User: How can a small helical binder grip a surface that mixes aromatic rings and prolines with charged side chains and exposed backbone? The target is a DUF2169 domain-containing protein from Micrococcaceae, and the design is a 67-residue minibinder.

Target: MYDHSEQGTTERGTCHQAPGCGLDRGVTGPFLGESMMLGEGLFANGRPEYDKEPGTGTTGAKALITVKAAPQPYANHGDTVCVAGLRLTDSGPEWIRLYPIPFRYLEADAKFKKYDVVKMKITPASKDRRPESYTPVLSSLSIDSHLDPWKPRHPHVYPLVGAFNSCELYSRALDGSAGPSLAAVVPADIDKLELGLFDGWTPAQQAKMEAHLHQDTLFGPKTDKSILSPPRFEGHYRYRCAARTCKGHRQGLLDWEFTELQRRHKADTDEAAKAAIQKRFLDQLCAPAREPVFFLGNQLKRPQAFGVLGIYAAAP

Starting binder: MRVRDRLNDRDRRITELGLRWARVMRAASPPDSDEDRELLLAFLPAMAARYRRRGYDVTVDEVEADI

Predicted starting complex, target first:
Amino acid sequence: MYDHSEQGTTERGTCHQAPGCGLDRGVTGPFLGESMMLGEGLFANGRPEYDKEPGTGTTGAKALITVKAAPQPYANHGDTVCVAGLRLTDSGPEWIRLYPIPFRYLEADAKFKKYDVVKMKITPASKDRRPESYTPVLSSLSIDSHLDPWKPRHPHVYPLVGAFNSCELYSRALDGSAGPSLAAVVPADIDKLELGLFDGWTPAQQAKMEAHLHQDTLFGPKTDKSILSPPRFEGHYRYRCAARTCKGHRQGLLDWEFTELQRRHKADTDEAAKAAIQKRFLDQLCAPAREPVFFLGNQLKRPQAFGVLGIYAAAP
Amino acid sequence: MRVRDRLNDRDRRITELGLRWARVMRAASPPDSDEDRELLLAFLPAMAARYRRRGYDVTVDEVEADI
């Protein structure tokens, strides 16, 4: 599901994702000889980097899981998790999005962790035209191995880091240019993690969960899974990306671990719970000495609206 | 000519990041660790493949010379 940051219209009204976010078309000025590359975007080598894979039907995949986004309401299973990772191929790693995954309903031996290598059969997503999106055949999913931090992960992650900065992602999405929906960006200057109370599920989200509950009682297995509770807080990082003229970004934190940390602090005051979140998601994970990398993903209906799906440490 | 000198400014900044990661992998103690050497050897082809995908004609040996 594509609901994270769905309330970004309010955020856009107050967010400074301005057209001048470091990558305006003014860069096509006289400082470039034949100004070929700026008219074609930031990586103008003539290759369509983000066309959907031309294959049809089911094929095998081996993926290093790097992202588990917070569960979102979904009519078919009550909730679903957007999972992303690196498809391991002979020509190097490629982003892959696996959706939908009813993670809470998977068998225990199929509940993979971040940085597990999983095998499964996949089919190009039929209702999601983003180039990285696939529907997994859940019955084929198996956990192959796990990569420990740090060094074993680096050869797989590095090839994708910094291929785009956040300004490029935003501008390509706005002008309809082909571009990625998943990226690893360098947050050159992280100002803060803003925390506020979450307003709860929208009526549409509530209806999706209720439709699943009704279907469960009529036809499905007799499971007593509750309706997905909304998170207590929403969070947004404010940061500048690696673009020289970046004026800043405000992006939602959508990592499932953010939701789980909040749940563990459910008995705490708002201030104590926020302090625990700040300690983990800013002071620890974003410490400059760790050289943090943001894994970003966008929304299907609002491709310019990227959120932070995870934080990767390049150094211990 | 070094690979880094053939890159545009944007790709050069990415190369600097890769060089830092390669140094971390090489500088593990002890410096001749088999595990760290194997990880570095896996890293160099990943760097070279990335440059080739961006249209630069480089070899693994040329990437290693920059490190």
């Amino acid at each position: 599901m594509y609901d994270h940051s769905e309330q970004g219209t309010t955020e856009r009204g107050t967010c400074h994702q301005a057209p001048g976010c470091g990558l305006d078309r003014g860069v096509t000025g006289p400082f470039l000889g034949e100004s070929m590359m700026l008219g074609e975007g930031l990586f103008a080598n003539g290759r369509p980097e983000y066309d959907k894979e031309p294959g049809t039907g089911t094929t095998g995949a081996k993926a290093l899981i790097t992202v588990k986004a917070a569960p979102q309401p979904y009519a078919n299973h009550g909730d679903t998790v957007c999972v992303a990772g690196l498809r391991l191929t002979d020509s190097g790693p490629e982003w892959i999005r696996l959706y939908p995954i009813p993670f809470r309903y998977l068998e225990a031996d199929a509940k993979f962790k971040k940085y597990d290598v999983v095998k499964m059969k996949i089919t190009p997503a039929s209702k999601d035209r983003r180039p990285e999106s696939y529907t997994p055949v859940l019955s084929s999913l198996s956990i192959d191995s796990h990569l420990d931090p740090w060094k074993p992960r680096h050869p797989h992650v590095y090839p994708l880091v910094g291929a785009f900065n956040s300004c490029e992602l935003y501008s390509r999405a706005l002008d309809g240019s082909a571009g990625p929906s998943l990226a690893a960006v360098v947050p050159a200057d992280i100002d803060k993690l803003e925390l506020g109370l979450f307003d709860g599920w929208t009526p549409a989200q509530q209806a999706k969960m209720e439709a699943h509950l009704h279907q469960d009682t009529l036809f499905g297995p007799k499971t007593d899974k509750s309706i997905l509770s909304p998170p207590r807080f929403e969070g947004h990082y404010r940061y500048r990306c690696a673009a020289r003229t970046c004026k800043g970004h405000r992006q939602g934190l959508l990592d499932w671990e953010f939701t789980e940390l909040q749940r563990r602090h459910k008995a705490d005051t708002d201030e104590a719970a926020k302090a625990a979140i700040q300690k983990r998601f800013l002071d620890q994970l974003c410490a400059p000495a760790r050289e943090p990398v943001f894994f970003l993903g966008n929304q299907l209906k609002r491709p310019q609206a990227f959120g932070v799906l995870g934080i990767y440490a390049a150094a211990p | 000519m070094r690979v880094r000198d053939r890159l545009n400014d944007r790709d050069r900044r990415i190369t600097e990041l890769g060089l830092r990661w390669a140094r971390v992998m090489r500088a593990a103690s002890p410096p001749d660790s088999d595990e760290d050497r194997e990880l570095l050897l896996a890293f160099l082809p990943a760097m070279a493949a990335r440059y080739r995908r961006r249209g630069y004609d480089v070899t693994v040996d040329e990437v290693e010379a920059d490190i």

Expert: It has to cover the nonpolar patches while offering partners to the polar groups it shields from water. This design approaches the site with helices 1 and 2. The structures and binding effects are all predictions, not measurements, and may be mistaken. Each mutant is compared with the template, the best design so far, which is initially the starting binder.

User: What does R10M do in helix 1?

Expert: Predicted affinity is lower. Binder R10 forms a salt bridge with target E168, which neutral methionine cannot replace, and the mutant has no reliable pose. Losing the charge is a plausible cause.

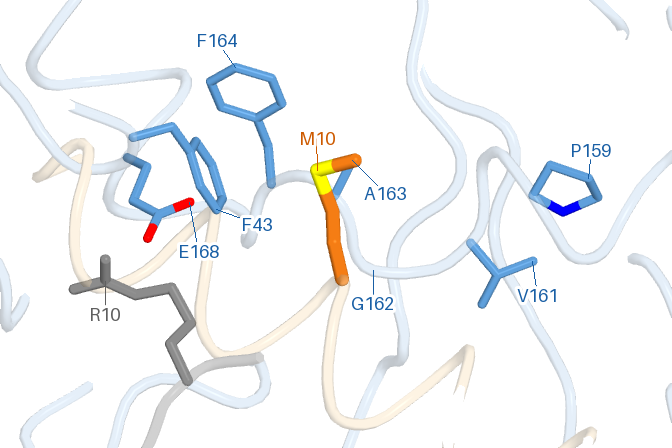
R10M near target A163 and E168, overlaid on the template's pose, with the old side chain gray, the new one orange and target residues blue. In every panel, a dashed line is a polar contact in that particular model; the discussion ignores those that don't recur across predictions.

User: And L39R in helix 2?

Expert: It ranks worse. Binder L39 rests against target K151, whereas the mutant's placement is uncertain. Arginine beside that lysine may replace nonpolar packing with charge repulsion.

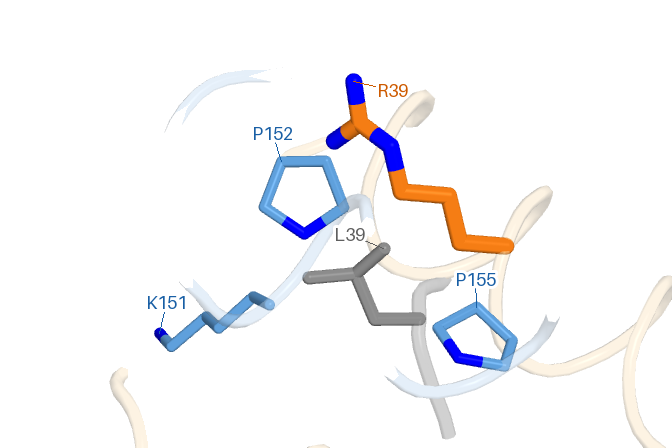
L39R with target K151, P152 and P155.

User: What about R10Y?

Expert: This swap is a predicted loss, with no dependable pose. Tyrosine can donate a hydrogen bond, but like methionine it has no positive charge for target E168, which again suggests that the salt bridge matters.

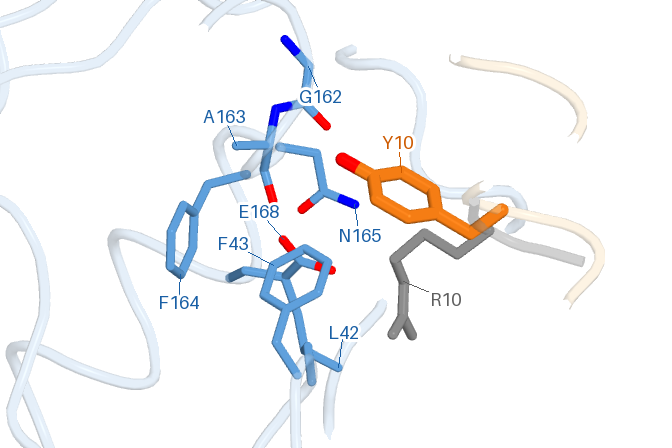
R10Y overlaid on the template's pose, near target A163, N165 and E168.

User: How does R53F fare?

Expert: The modelled interaction gets weaker. R53, in binder helix 2, hydrogen-bonds to the backbone of target S91. Phenylalanine's side chain has no donor, a possible explanation, although the mutant cannot be placed with confidence.

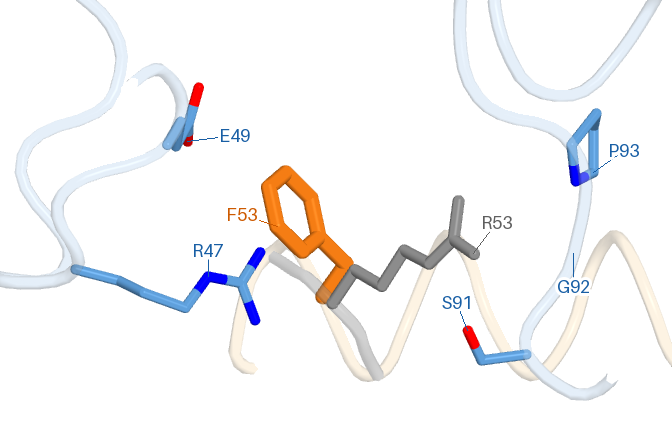
R53F overlaid on the template's pose, near target S91, G92 and P93.

User: What happens with R50I?

Expert: It ranks about the same, so the starting binder remains the template. R50, in binder helix 2, hydrogen-bonds to the backbone of target Y158, P159 and V161, and leans on P159. Isoleucine cannot make those side-chain bonds, and its pose is uncertain. The contacts don't explain the tie.

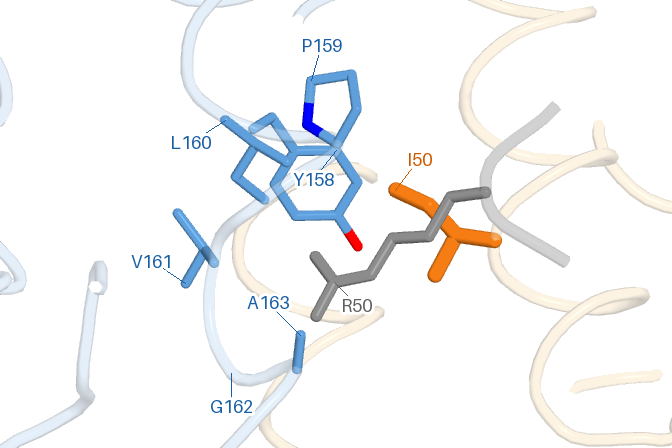
R50I beside the target stretch from Y158 to A163.

User: And F43L?

Expert: This is a large predicted gain, and the mutant becomes the template. In helix 2, binder F43 lies against target H154, P155 and Y158; leucine keeps P155 and Y158. The pose shifts, bringing binder I14 against target Y158, binder V24 against target K151, and binder A42 against target P155. The smaller, still nonpolar side chain probably lets both helices settle more snugly.

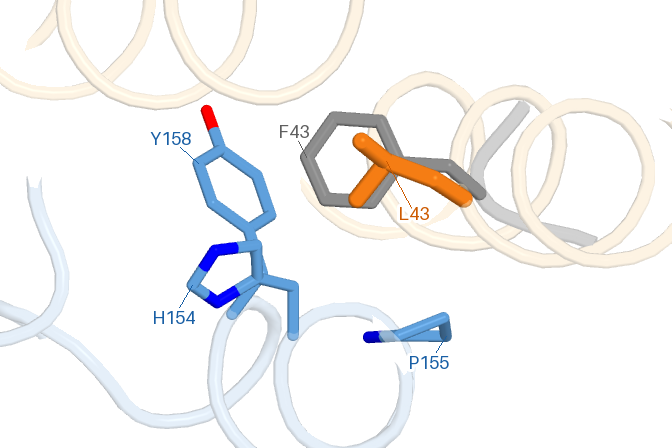
F43L with target H154, P155 and Y158.

User: What does W21I do?

Expert: Predicted affinity is far lower. From binder helix 1, W21 packs against target H154, Y158 and Y312, and the mutant has no trustworthy pose. Short, branched isoleucine probably cannot span these rings as a broad aromatic side chain does.

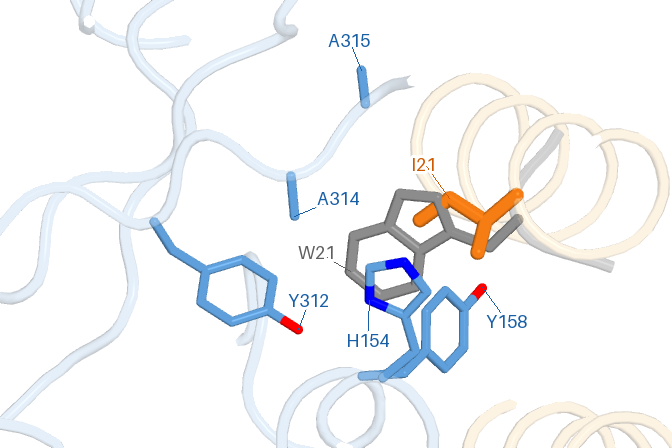
W21I overlaid on the template's pose, near target H154, Y158 and Y312.

User: How about I14P?

Expert: It ranks far worse. Binder I14 packs against target Y158 and hydrogen-bonds to it through the backbone, while the mutant finds no convincing pose. Proline lacks an amide hydrogen and tends to kink helices, so it may distort helix 1 as well as remove the packing.

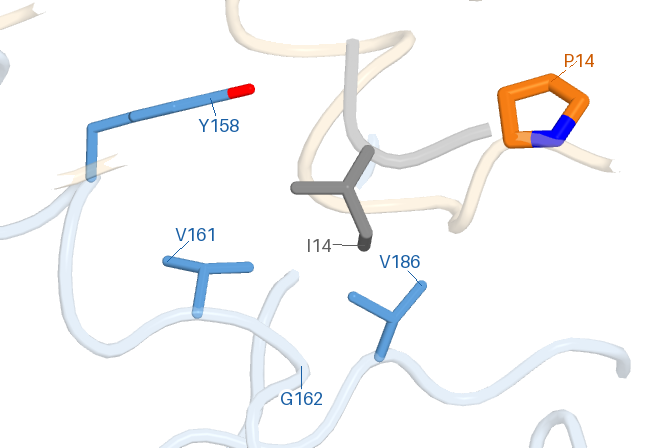
I14P overlaid on the template's pose, near target Y158, V161 and G162.

User: What comes of P45A?

Expert: The modelled interaction gets stronger, and the swap joins F43L in the template. Neither residue makes a lasting target contact at this helix 2 position. Elsewhere, binder V24 moves from target K151 to W150, while binder A28 gains packing against W150 and a backbone hydrogen bond to K151. The benefit looks indirect: alanine favors helices and may improve how the binder presents its surface.

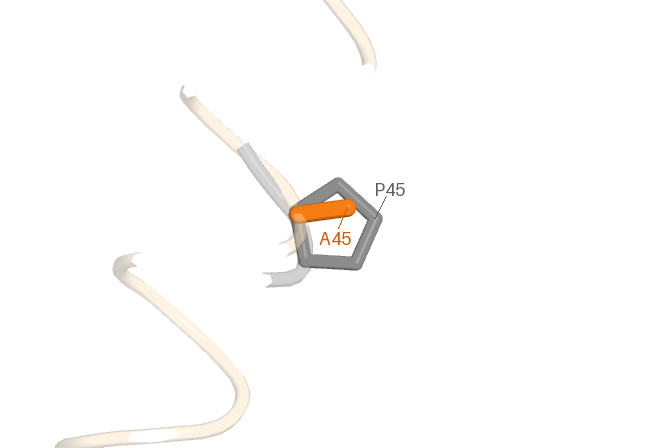
P45A, with no target residue near enough to draw.

User: And M25A?

Expert: Predicted affinity is about unchanged, so the template keeps methionine. M25, in binder helix 1, touches target K151 and H154, while alanine reaches only K151. Binder V24 and A28 lose their recently gained contacts, but V24 now meets target P316 and binder Y51 meets target Y158. These changes may offset each other.

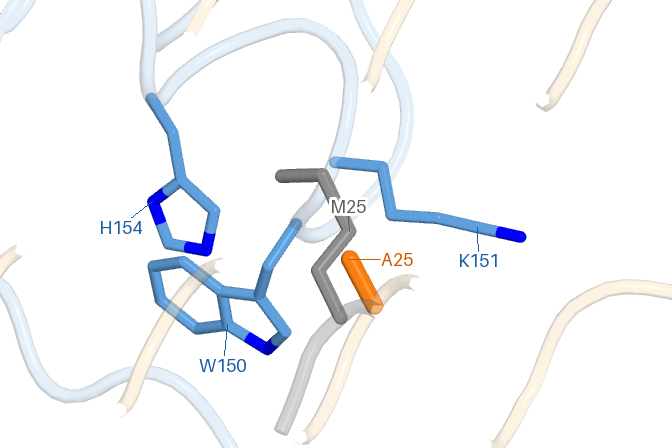
M25A with target W150, K151 and H154.

User: How does R20A compare?

Expert: It ranks roughly level and is not kept. R20, in binder helix 1, both packs against target E291 and forms a salt bridge with it; alanine retains only the packing. Binder V24 and A28 also leave target W150, and binder R50 stops packing against target P159. This salt bridge seems dispensable, perhaps because water competes for the charges.

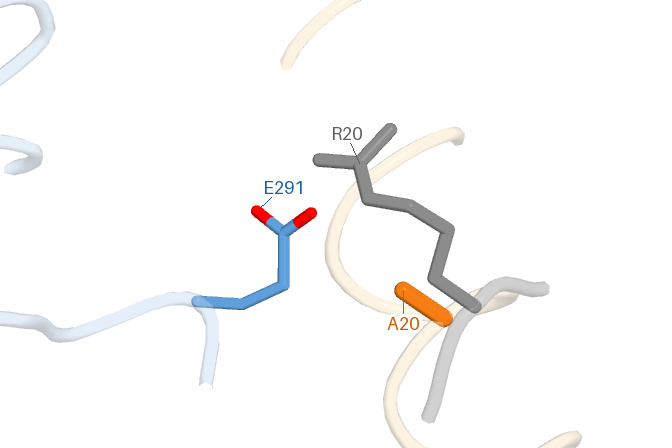
R20A beside target E291.

User: What about R13L?

Expert: There is no clear predicted gain or loss, and the template stays. R13, in binder helix 1, only grazes target A242, and leucine has no consistent partner. Binder W21 picks up a contact with target E291, to no evident benefit. Position 13 appears peripheral.

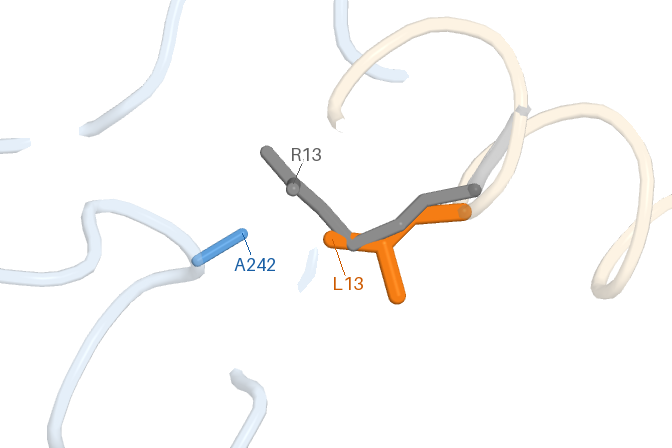
R13L near target A242.

User: What does T15Y do?

Expert: Predicted affinity is higher, so the template takes this swap too. In helix 1, threonine and tyrosine alike merely brush target Y158. However, binder Y51 gains packing against that ring, while binder A46 loses contact with target P159. The larger side chain may help by positioning its neighbors, though Y51 gains the same contact in M25A without a net benefit.

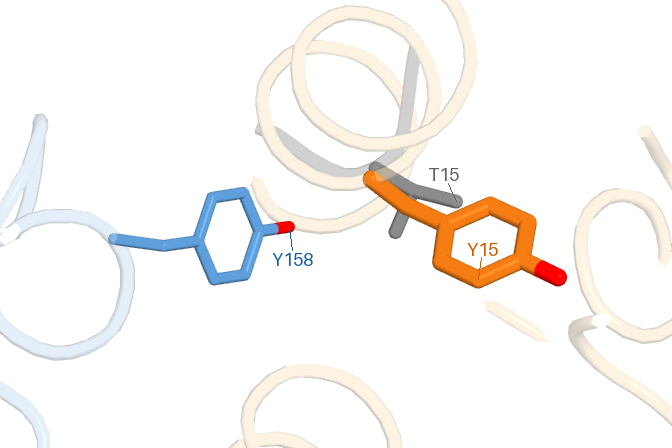
T15Y near target Y158.

User: How does W21Y fare?

Expert: The modelled interaction holds about steady, and tryptophan stays. Tyrosine preserves the packing against target H154, Y158 and Y312 and adds A314. Set beside W21I, this suggests that the position needs an aromatic ring, with either of these two serving.

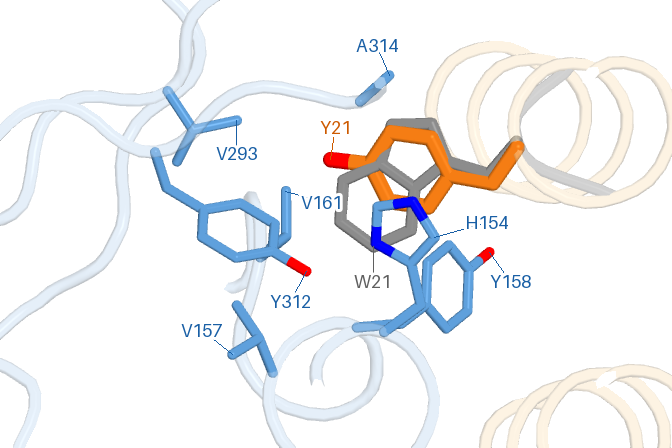
W21Y with target H154, Y158, Y312 and A314.

User: And R10K?

Expert: It ranks about equally, leaving the template unchanged. Like arginine, lysine forms a salt bridge with target E168 and a hydrogen bond to the backbone of target A163. Given the losses with methionine and tyrosine, albeit on an earlier template, positive charge seems to be what counts.

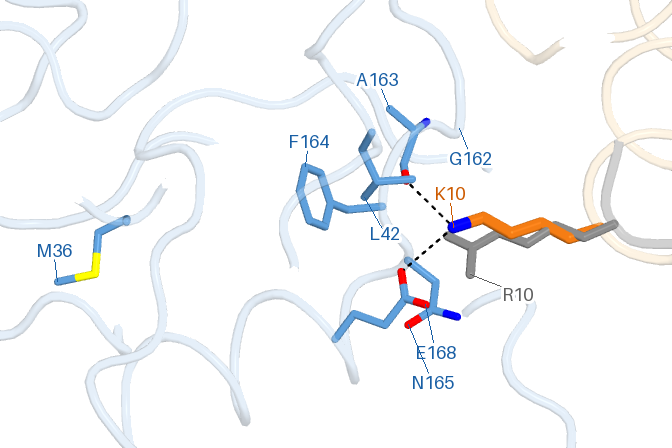
R10K with target A163, F164, N165 and E168.

User: Which design is best overall, and what does this target want from a binder?

Expert: The best carries F43L, P45A and T15Y. It ranks far better than the start, and its interface is predicted with confidence.

Its sequence: MRVRDRLNDRDRRIYELGLRWARVMRAASPPDSDEDRELLLALLAAMAARYRRRGYDVTVDEVEADI

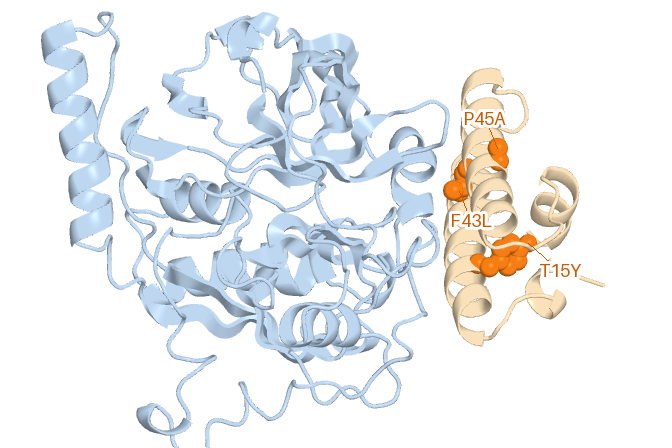
The final complex, with the target pale blue, the binder pale orange and the side chains changed by T15Y, F43L and P45A as orange spheres.

The predictions favor a nonpolar core around target H154, P155 and Y158. Binder I14, W21, L43, M47 and Y51 surround Y158, and in the final model L43 also touches H154 and P155. Position 21 does well with tryptophan or tyrosine, whereas position 43 prefers leucine to the bulkier phenylalanine. Alongside, binder V24, M25 and A28 cover target W150, and binder L39 rests on target K151 and P152.

Among polar contacts, they favor arginine or lysine at binder position 10, facing target E168. Binder D36 pairs with target K151, though no swap tests it, while R20 and R50 of the binder each tolerate the replacement tried. Away from close contact, alanine at 45 and tyrosine at 15 appear to support the fit.

The predictions argue against an uncharged residue at binder position 10, a short aliphatic one at 21, arginine at 39, and proline at helical positions 14 or 45. Phenylalanine at 53 is also disfavored in the starting design, although the arginine there is not among the final contacts.